# Designing an antibody Fv against prefoldin subunit alpha

The target, prefoldin subunit alpha (residues written without a prefix): MSQEQAEQLMQQMQMLETYFADLSQRENTFLGVFREATAAIESIKSLSKNPESDTLVPIGLGTYVPTKISSDSKIILNIGAGVAVEKDFPSAINYLEERIKEIEIAIQDTAAKKQDAAQRLEQGKAQVNQLMQAMQQSGQPPKSG

The starting Fv (heavy chain H: and light chain L:, each numbered sequentially): VH: QVQLQESGPGLVKPSETLSLTCTVSGFSVKDFNWHWVRQAPGKGLEWLGVIRYNGKTNYNTPFTSRLTISVDTSKNQFSLKLSSVTAADTAVYYCAREHVFSLAHWGQGTLVTVSS VL: EIVLTQSPDFQSVTPKEKVTITCRASQSVRYVLHWYQQKPDQSPKLLIKHADILSSGIPSRFSGSGSGTDFTLTINSLEAEDAATYYCQQYHNGLWTFGQGTKLEIK

Co-folded model of the target and the binder:
């Protein structure tokens, strides 16, 4: 219950808050990728059902080129590290579905770590309050006081 | 293909423990997060808690002292125990499978009445 | 601690009309907001996930929008089978919360 113990606990809590923020950022990134992959699958399915529908390809400044996309067309997938591959519609959907499974695991792991960090932060706040009360009773000043 | 089925007593006496089991088919219970949600007659949905794939639980704040959720991987089931029940705990109880923070698969629900 | 408030609590509507239901969160839930439909004596059914992603098998007349604190569920051409109670649901830091519900009846 020394001033040194209070300072160390507060420093640990700051590190834990940074860790929680990092996890929150990771969670947001994974959710964004999950949403993009899900939307891509639905777009591919829609193209498969409406193969002669007009599609607008953006070329910049709100300008579009109309085209038709057949069900025999290939999907270009960016699989990372600057590598792109061609796949037919079913294979592209399968690839994206496997990607989503990986992202789901990452989201669940991140959420579990965030919950653990939040619980440890709550416990640390209770300990800081106990240390501050003990220091007031003993006449010792708080670190930042 | 994915089916969740709640089972347990439909009548529980006040002060006793409400105990329900959700039987899962189509998925391994160890691979997902599983939830309990209830709905009092004529009322809205109330989230009770979750057991995660790693066995950790989190409970809605009013229930933290009374609620236990557990998994039995050998039977592919997860369970709810709610202690010290009152008439306010009368509700339809649903089990559900989580998919990325949403509840994508639900059981059909089972009514539990708390009455003398 | 996050409260979801839906509006309206109840709405009586005519088939083929556009229906809009809102959900407001007491603090930001980013895009982690989902919509469920519950018909009498049935389990809830996931309609919209992550604010605007249509769940598998759900008719395209349903759509969702919003982020942060303000969210909307839209039914563009209401059908008689859409008479139900609709719930929004969020996840934030280990807690799942439902809105109070919006009941739609068909005239």
């Amino acid at each position: 219950m020394s001033q040194e113990q209070a300072e160390q606990l507060m420093q640990q809590m700051q590190m834990l808050e940074t860790y929680f923020a990092d996890l929150s950022q990771r969670e947001n990134t994974f959710l964004g990728v999950f949403r993009e992959a899900t939307a891509a699958i639905e777009s591919i399915k829609s193209l498969s059902k409406n193969p002669e529908s007009d599609t607008l390809v953006p070329i910049g400044l709100g300008t579009y080129v109309p085209t038709k996309i057949s069900s025999d067309s290939k999907i270009i997938l960016n699989i990372g590290a600057g590598v792109a591959v061609e796949k037919d519609f079913p294979s592209a959907i399968n690839y994206l579905e496997e990607r989503i499974k990986e992202i789901e695991i990452a989201i669940q792991d991140t959420a579990a770590k965030k919950q653990d960090a939040a619980q440890r932060l709550e416990q640390g706040k209770a300990q800081v309050n106990q240390l501050m009360q003990a220091m007031q009773q003993s006449g010792q000043p708080p670190k930042s006081g | 293909q994915v089916q969740l089925q709640e089972s347990g007593p439909g009548l529980v006496k006040p002060s006793e423990t409400l105990s329900l089991t959700c039987t899962v088919s189509g998925f391994s219970v160890k691979d997902f997060n599983w939830h309990w949600v209830r709905q009092a007659p004529g009322k809205g949905l109330e989230w009770l808690g979750v057991i995660r794939y790693n066995g950790k639980t989190n409970y809605n704040t009013p229930f933290t002292s009374r609620l236990t959720i557990s998994v039995d991987t050998s039977k592919n089931q997860f369970s709810l125990k709610l202690s010290s029940v009152t008439a306010a705990d009368t509700a339809v109880y649903y089990c559900a499978r989580e998919h990325v923070f949403s509840l994508a698969h639900w059981g059909q629900g089972t009514l539990v009445t708390v009455s003398s | 601690e996050i409260v979801l408030t839906q509006s309206p609590d109840f709405q009586s509507v005519t088939p083929k009309e556009k229906v809009t239901i809102t959900c407001r969160a007491s603090q930001s839930v980013r895009y982690v907001l989902h919509w469920y439909q519950q018909k009498p004596d049935q389990s809830p059914k996931l309609l919209i996930k992550h604010a605007d992603i249509l769940s598998s098998g759900i008719p395209s007349r349903f759509s969702g929008s919003g982020s942060g604190t303000d969210f909307t569920l839209t039914i563009n051409s209401l059908e008689a089978e859409d008479a139900a109670t609709y719930y929004c649901q969020q996840y934030h830091n280990g807690l799942w919360t439902f809105g109070q519900g919006t009941k739609l009846e068909i005239k």

Every structure here, and every gain, loss or tie in binding, is computed rather than measured.

## The heavy-chain loops and CDR-L1

The starting Fv, our first parent, has no reliable pose, so its contacts are unknown. What's the predicted verdict on H:R52A/H:V100I/L:Y31D?

Probably unfavorable. The mutant removes a positive charge from CDR-H2, enlarges a CDR-H3 side chain and adds an acid to CDR-L1. It also lacks a settled pose, so contacts cannot explain the result. The parent stays.

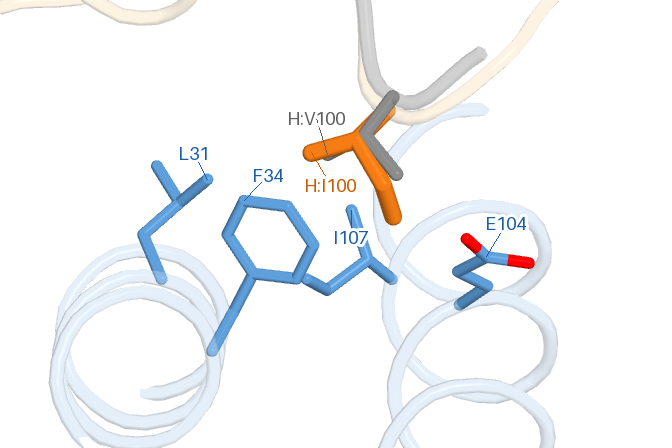
H:V100I near L31, F34, E104 and I107, with the old side chain gray, the new one orange and target residues blue. In every panel, a dashed line is a polar contact in that particular model; the text follows the consensus of the predictions, so the two can differ.

L:V32W puts a large ring at a CDR-L1 position with no known partner. True or false: mutant and parent are predicted to bind about equally?

Probably false; the mutant is computed to be the weaker and is dropped. There is still no dependable pose to suggest why.

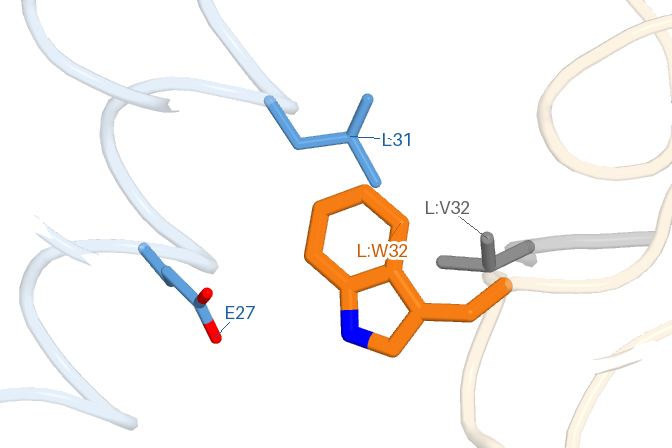
L:V32W beside target residues E27 and L31.

H:R52Y/L:R30D/L:Y31F replaces two arginines and a tyrosine, none with established contacts. Does it improve predicted binding?

Yes, greatly, and it becomes the parent. The Fv now settles against the target's helices. H:Y52 lies on A111, A112 and Q115, L:F31 rests against R35, and L:D30 has no lasting contact. The small alanines plausibly leave room for a flat ring, and less positive charge may ease the approach to R35, but no mutation can be credited alone.

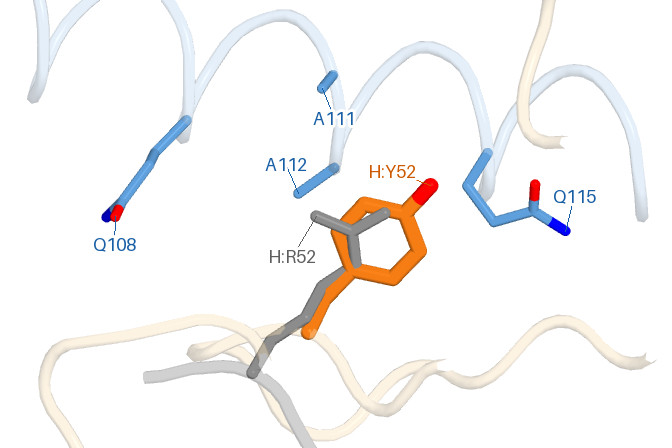
H:R52Y with Q108, A111, A112 and Q115.

H:V29I/H:Y52A/L:F31D removes the rings on the A111 patch and R35, and enlarges a valine that makes no regular contact. Would it be a step backward?

Yes, predicted binding falls sharply, and the parent stays. The pose becomes uncertain, suggesting that one or both rings help anchor it. Alanine could cover little of the surface that tyrosine does.

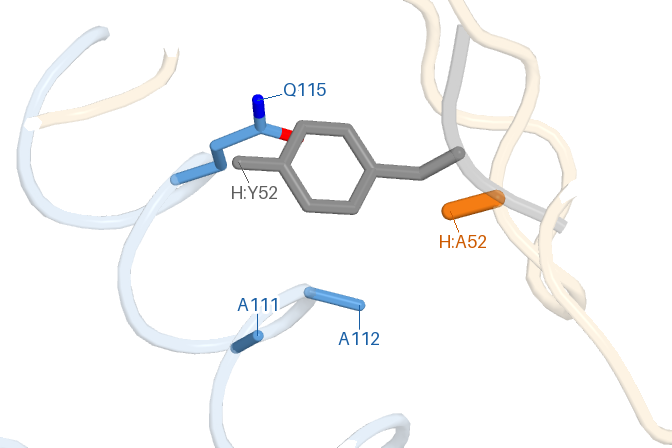
H:Y52A with A111, A112 and Q115.

## Around E104 and R35

H:F32 grazes Q108, H:E98 has no stable target partner, and H:H99 sits against E104 and hydrogen-bonds to it. What's the verdict on H:F32L/H:E98D/H:H99F?

Indifferent: predicted binding hardly changes, and the parent is kept. H:L32 still grazes Q108, H:D98 stays unengaged, and H:F99 meets F34 and E104 without the hydrogen bond. Elsewhere, hydrogen bonds to Q108 and K114 disappear, while one to R35 and some extra packing appear. These gains and losses may cancel.

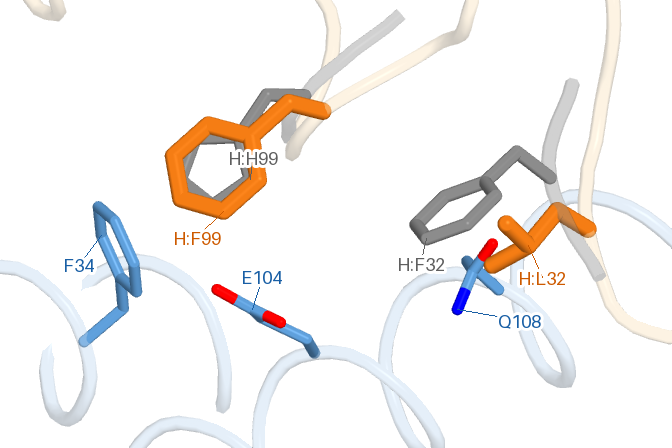
H:H99F and H:F32L with F34, E104 and Q108.

H:A104L/L:D30G/L:F31Y changes two residues without steady contacts and adds a hydroxyl to the ring on R35. True or false: predicted binding stays about the same?

False; the mutant is computed to bind worse and is discarded. L:Y31 still lies against R35, the other two remain unengaged, and H:V100 shifts from I107 to E104. Losing a hydrophobic partner might cost something, but the contacts give no clear explanation.

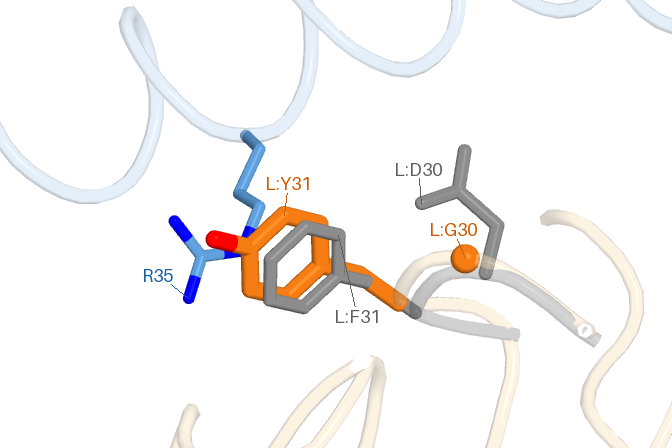
L:F31Y and L:D30G with R35.

H:A104L/L:D30G/L:F31D repeats those first two mutations but replaces the ring on R35 with an acid. Does it improve predicted binding?

No, it is roughly neutral, so the parent remains. L:D31 forms a salt bridge with R35, H:R97 gains one with E104, and H:V100 again leaves I107. Only L:31 distinguishes this mutant from the previous one, so aspartate suits this background better than tyrosine, probably by pairing with the arginine's charge.

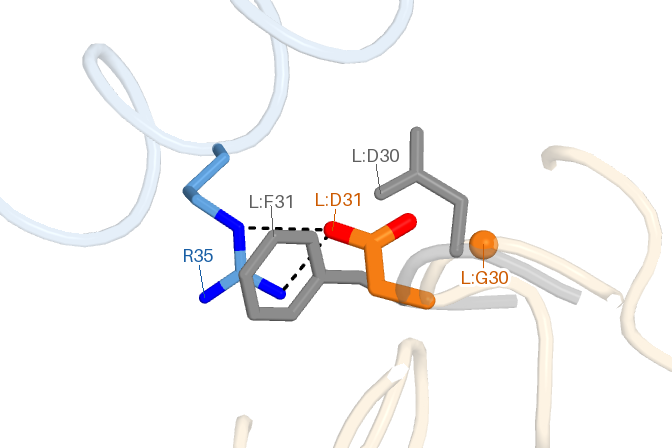
L:F31D and L:D30G with R35.

## CDR-H3 and its neighbors

H:Y53 covers Q108, D109 and A112 and hydrogen-bonds to D109. H:V100 nestles against F34 and I107, and L:F31 against R35. Would H:Y53L/H:V100M/L:F31Q be a step backward?

Yes, a large one in predicted binding, and the parent stands. No trustworthy pose remains. Leucine cannot make the tyrosine's hydrogen bond, and flexible methionine may fit less snugly than valine, but the effects of the three mutations cannot be separated.

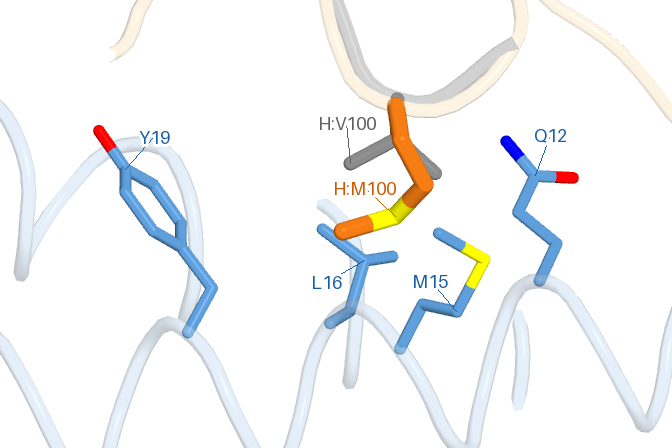
H:V100M with Q12, M15, L16 and Y19, the parent superimposed on the mutant's pose.

H:V100 touches F34 and I107, H:F101 lies among E27, L31, I107 and A111, and L:S55 has no persistent contact. What's the verdict on H:V100I/H:F101Y/L:S55H?

Favorable: predicted binding is slightly stronger, and this becomes the parent. H:I100 keeps its partners and also reaches E104. H:Y101 preserves the ring's packing and adds a hydrogen bond to E27, while L:H55 stays unengaged. R35 loses contact with L:I53 but gains a backbone hydrogen bond with L:H50. The two CDR-H3 mutations plausibly help by extending an existing fit, though neither is isolated.

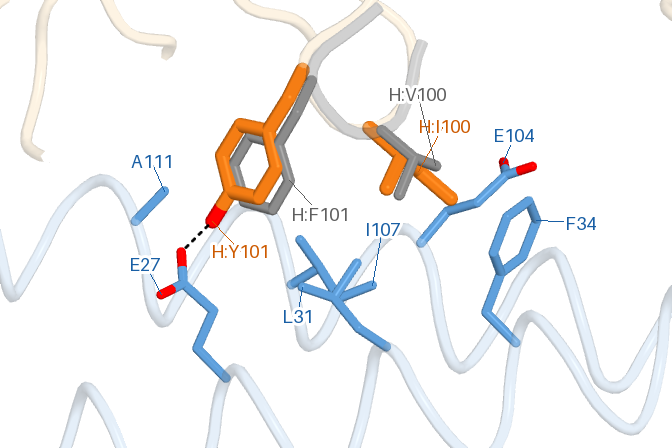
H:F101Y and H:V100I with E27, L31, F34, E104, I107 and A111.

H:H99K replaces the histidine that touches and hydrogen-bonds to E104. True or false: mutant and parent are expected to bind about equally?

False; the mutant is predicted to bind better and becomes the parent. The gain belongs to this one mutation, yet H:K99 only brushes E104, so direct contacts do not explain it. Longer-range attraction between lysine and glutamate is one possibility, consistent with the lack of gain in the mutant carrying uncharged H:F99.

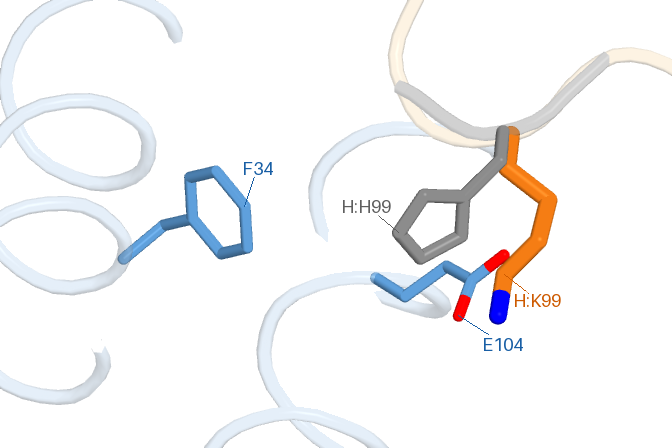
H:H99K with F34 and E104.

H:K56 lies against D116 in a salt bridge, while H:F32 and L:V32 just reach Q108 and L31, respectively. Does H:F32Y/H:K56N/L:V32F improve predicted binding?

No, it makes it far worse, and the mutant is set aside. The Fv no longer has a well-defined placement. Neutral asparagine cannot keep the salt bridge, and a ring at L:32 may crowd the interface; either could contribute.

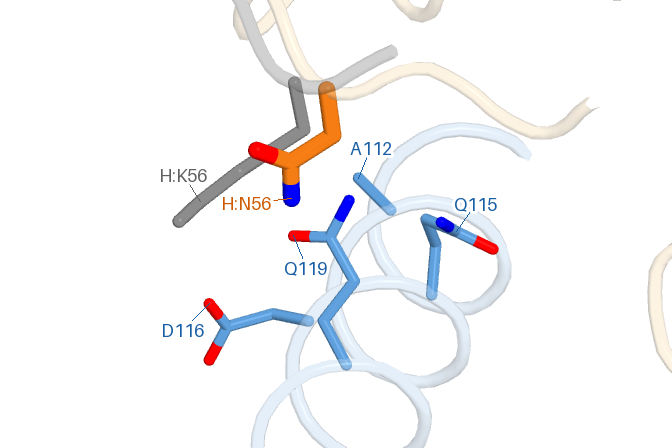
H:K56N with A112, Q115, D116 and Q119.

H:K99 brushes E104, H:Y101 bonds to E27 while packing among L31, I107 and A111, and L:F31 rests on R35. Would H:K99H/H:Y101F/L:F31K be a step backward?

Yes, modelled binding worsens, and the parent is retained. H:H99 recovers its hydrogen bond to E104. H:F101 loses the one to E27, although L:Y91 now supplies another, and L:K31 sets a positive charge against R35. Repulsion is a likely cost, but the mutant also reverses two mutations from earlier gains, so the cause may be shared.

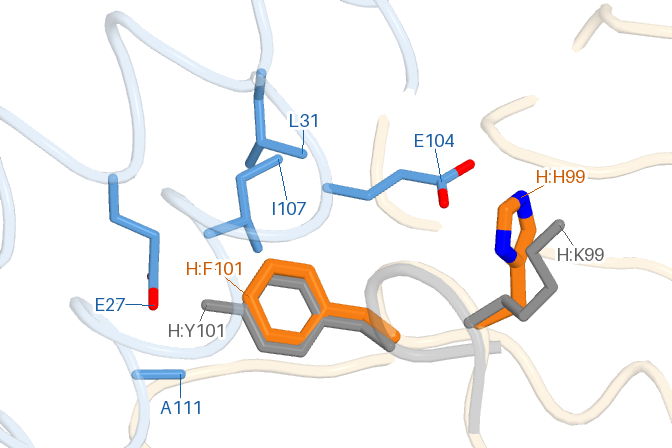
H:Y101F and H:K99H with E27, L31, E104, I107 and A111.

## The light-chain side of the interface

H:R97 skims E104, L:F31 leans on R35, and L:V32 lightly touches the target's L31. What's the verdict on H:R97N/L:F31Y/L:V32F?

Unfavorable: computed binding is much weaker, so the parent stays. The pose is unresolved. Every mutant with an aromatic residue at L:32 appears to fare worse, which suggests limited room, although the only isolated test is uncertain. Tyrosine at L:31 and the loss of positive charge near E104 may also matter.

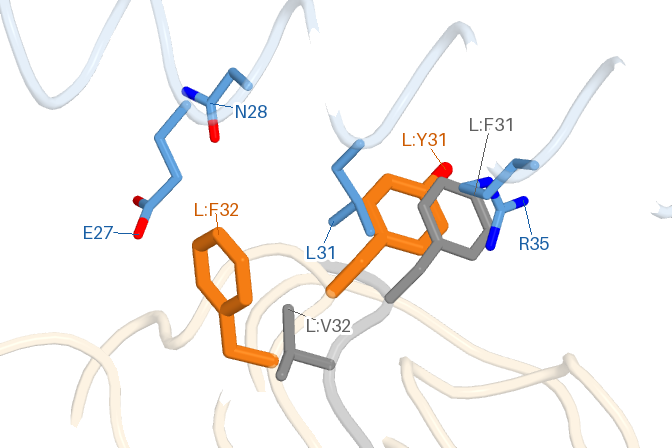
L:V32F and L:F31Y with E27, N28, L31 and R35.

H:Y52 covers A111, A112 and Q115, and L:F31 meets R35. L:H50 sits on F34 and makes a backbone hydrogen bond with R35. True or false: H:Y52N/L:F31W/L:H50W leaves predicted binding about the same?

False; the mutant is predicted to bind far worse and is not kept. It has no convincing pose. Two tryptophans may be too bulky around F34 and R35, and asparagine, like alanine earlier, takes away the ring at H:52.

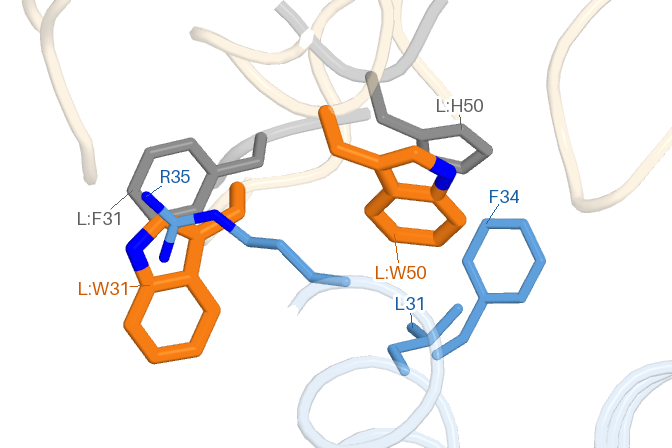
L:H50W and L:F31W with L31, F34 and R35.

## The whole interface

The best design carries H:R52Y/H:H99K/H:V100I/H:F101Y/L:R30D/L:Y31F/L:S55H. It is predicted to bind far better than the starting Fv, with moderate confidence in the modelled interface.

Its sequence: VH: QVQLQESGPGLVKPSETLSLTCTVSGFSVKDFNWHWVRQAPGKGLEWLGVIYYNGKTNYNTPFTSRLTISVDTSKNQFSLKLSSVTAADTAVYYCAREKIYSLAHWGQGTLVTVSS VL: EIVLTQSPDFQSVTPKEKVTITCRASQSVDFVLHWYQQKPDQSPKLLIKHADILHSGIPSRFSGSGSGTDFTLTINSLEAEDAATYYCQQYHNGLWTFGQGTKLEIK

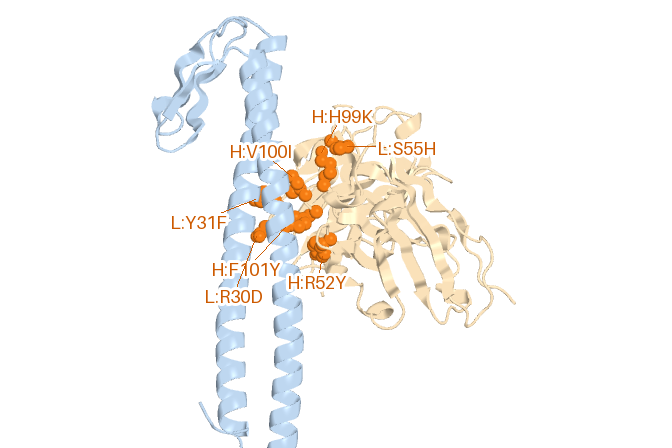
The final complex, with the target pale blue, the binder pale orange and side chains that differ from the start as orange spheres.

In CDR-H2, the predictions favor tyrosines at H:52 and H:53, covering the surface around A111 and A112 and bonding to D109. Beside them, positive H:K56 pairs with D116, and polar H:N58 bonds to Q115.

In CDR-H3, they favor lysine at H:99 near E104 and a branched hydrophobic residue at H:100 against F34 and I107. H:101 suits an aromatic ring among L31, I107 and A111, with tyrosine's hydroxyl able to reach E27.

On the light chain, they favor phenylalanine at L:31 against R35, with aspartate a plausible alternative. L:H50, acidic L:D52 and hydrophobic L:I53 surround F34, R35 and T38, while L:N93 reaches F20 and K114.

The predictions argue against stripping the CDR-H2 rings, breaking the D116 salt bridge, placing positive charge beside R35, or adding bulk at L:32 and L:50. Most of these cautions come from combined mutations, so they are less certain for any single position.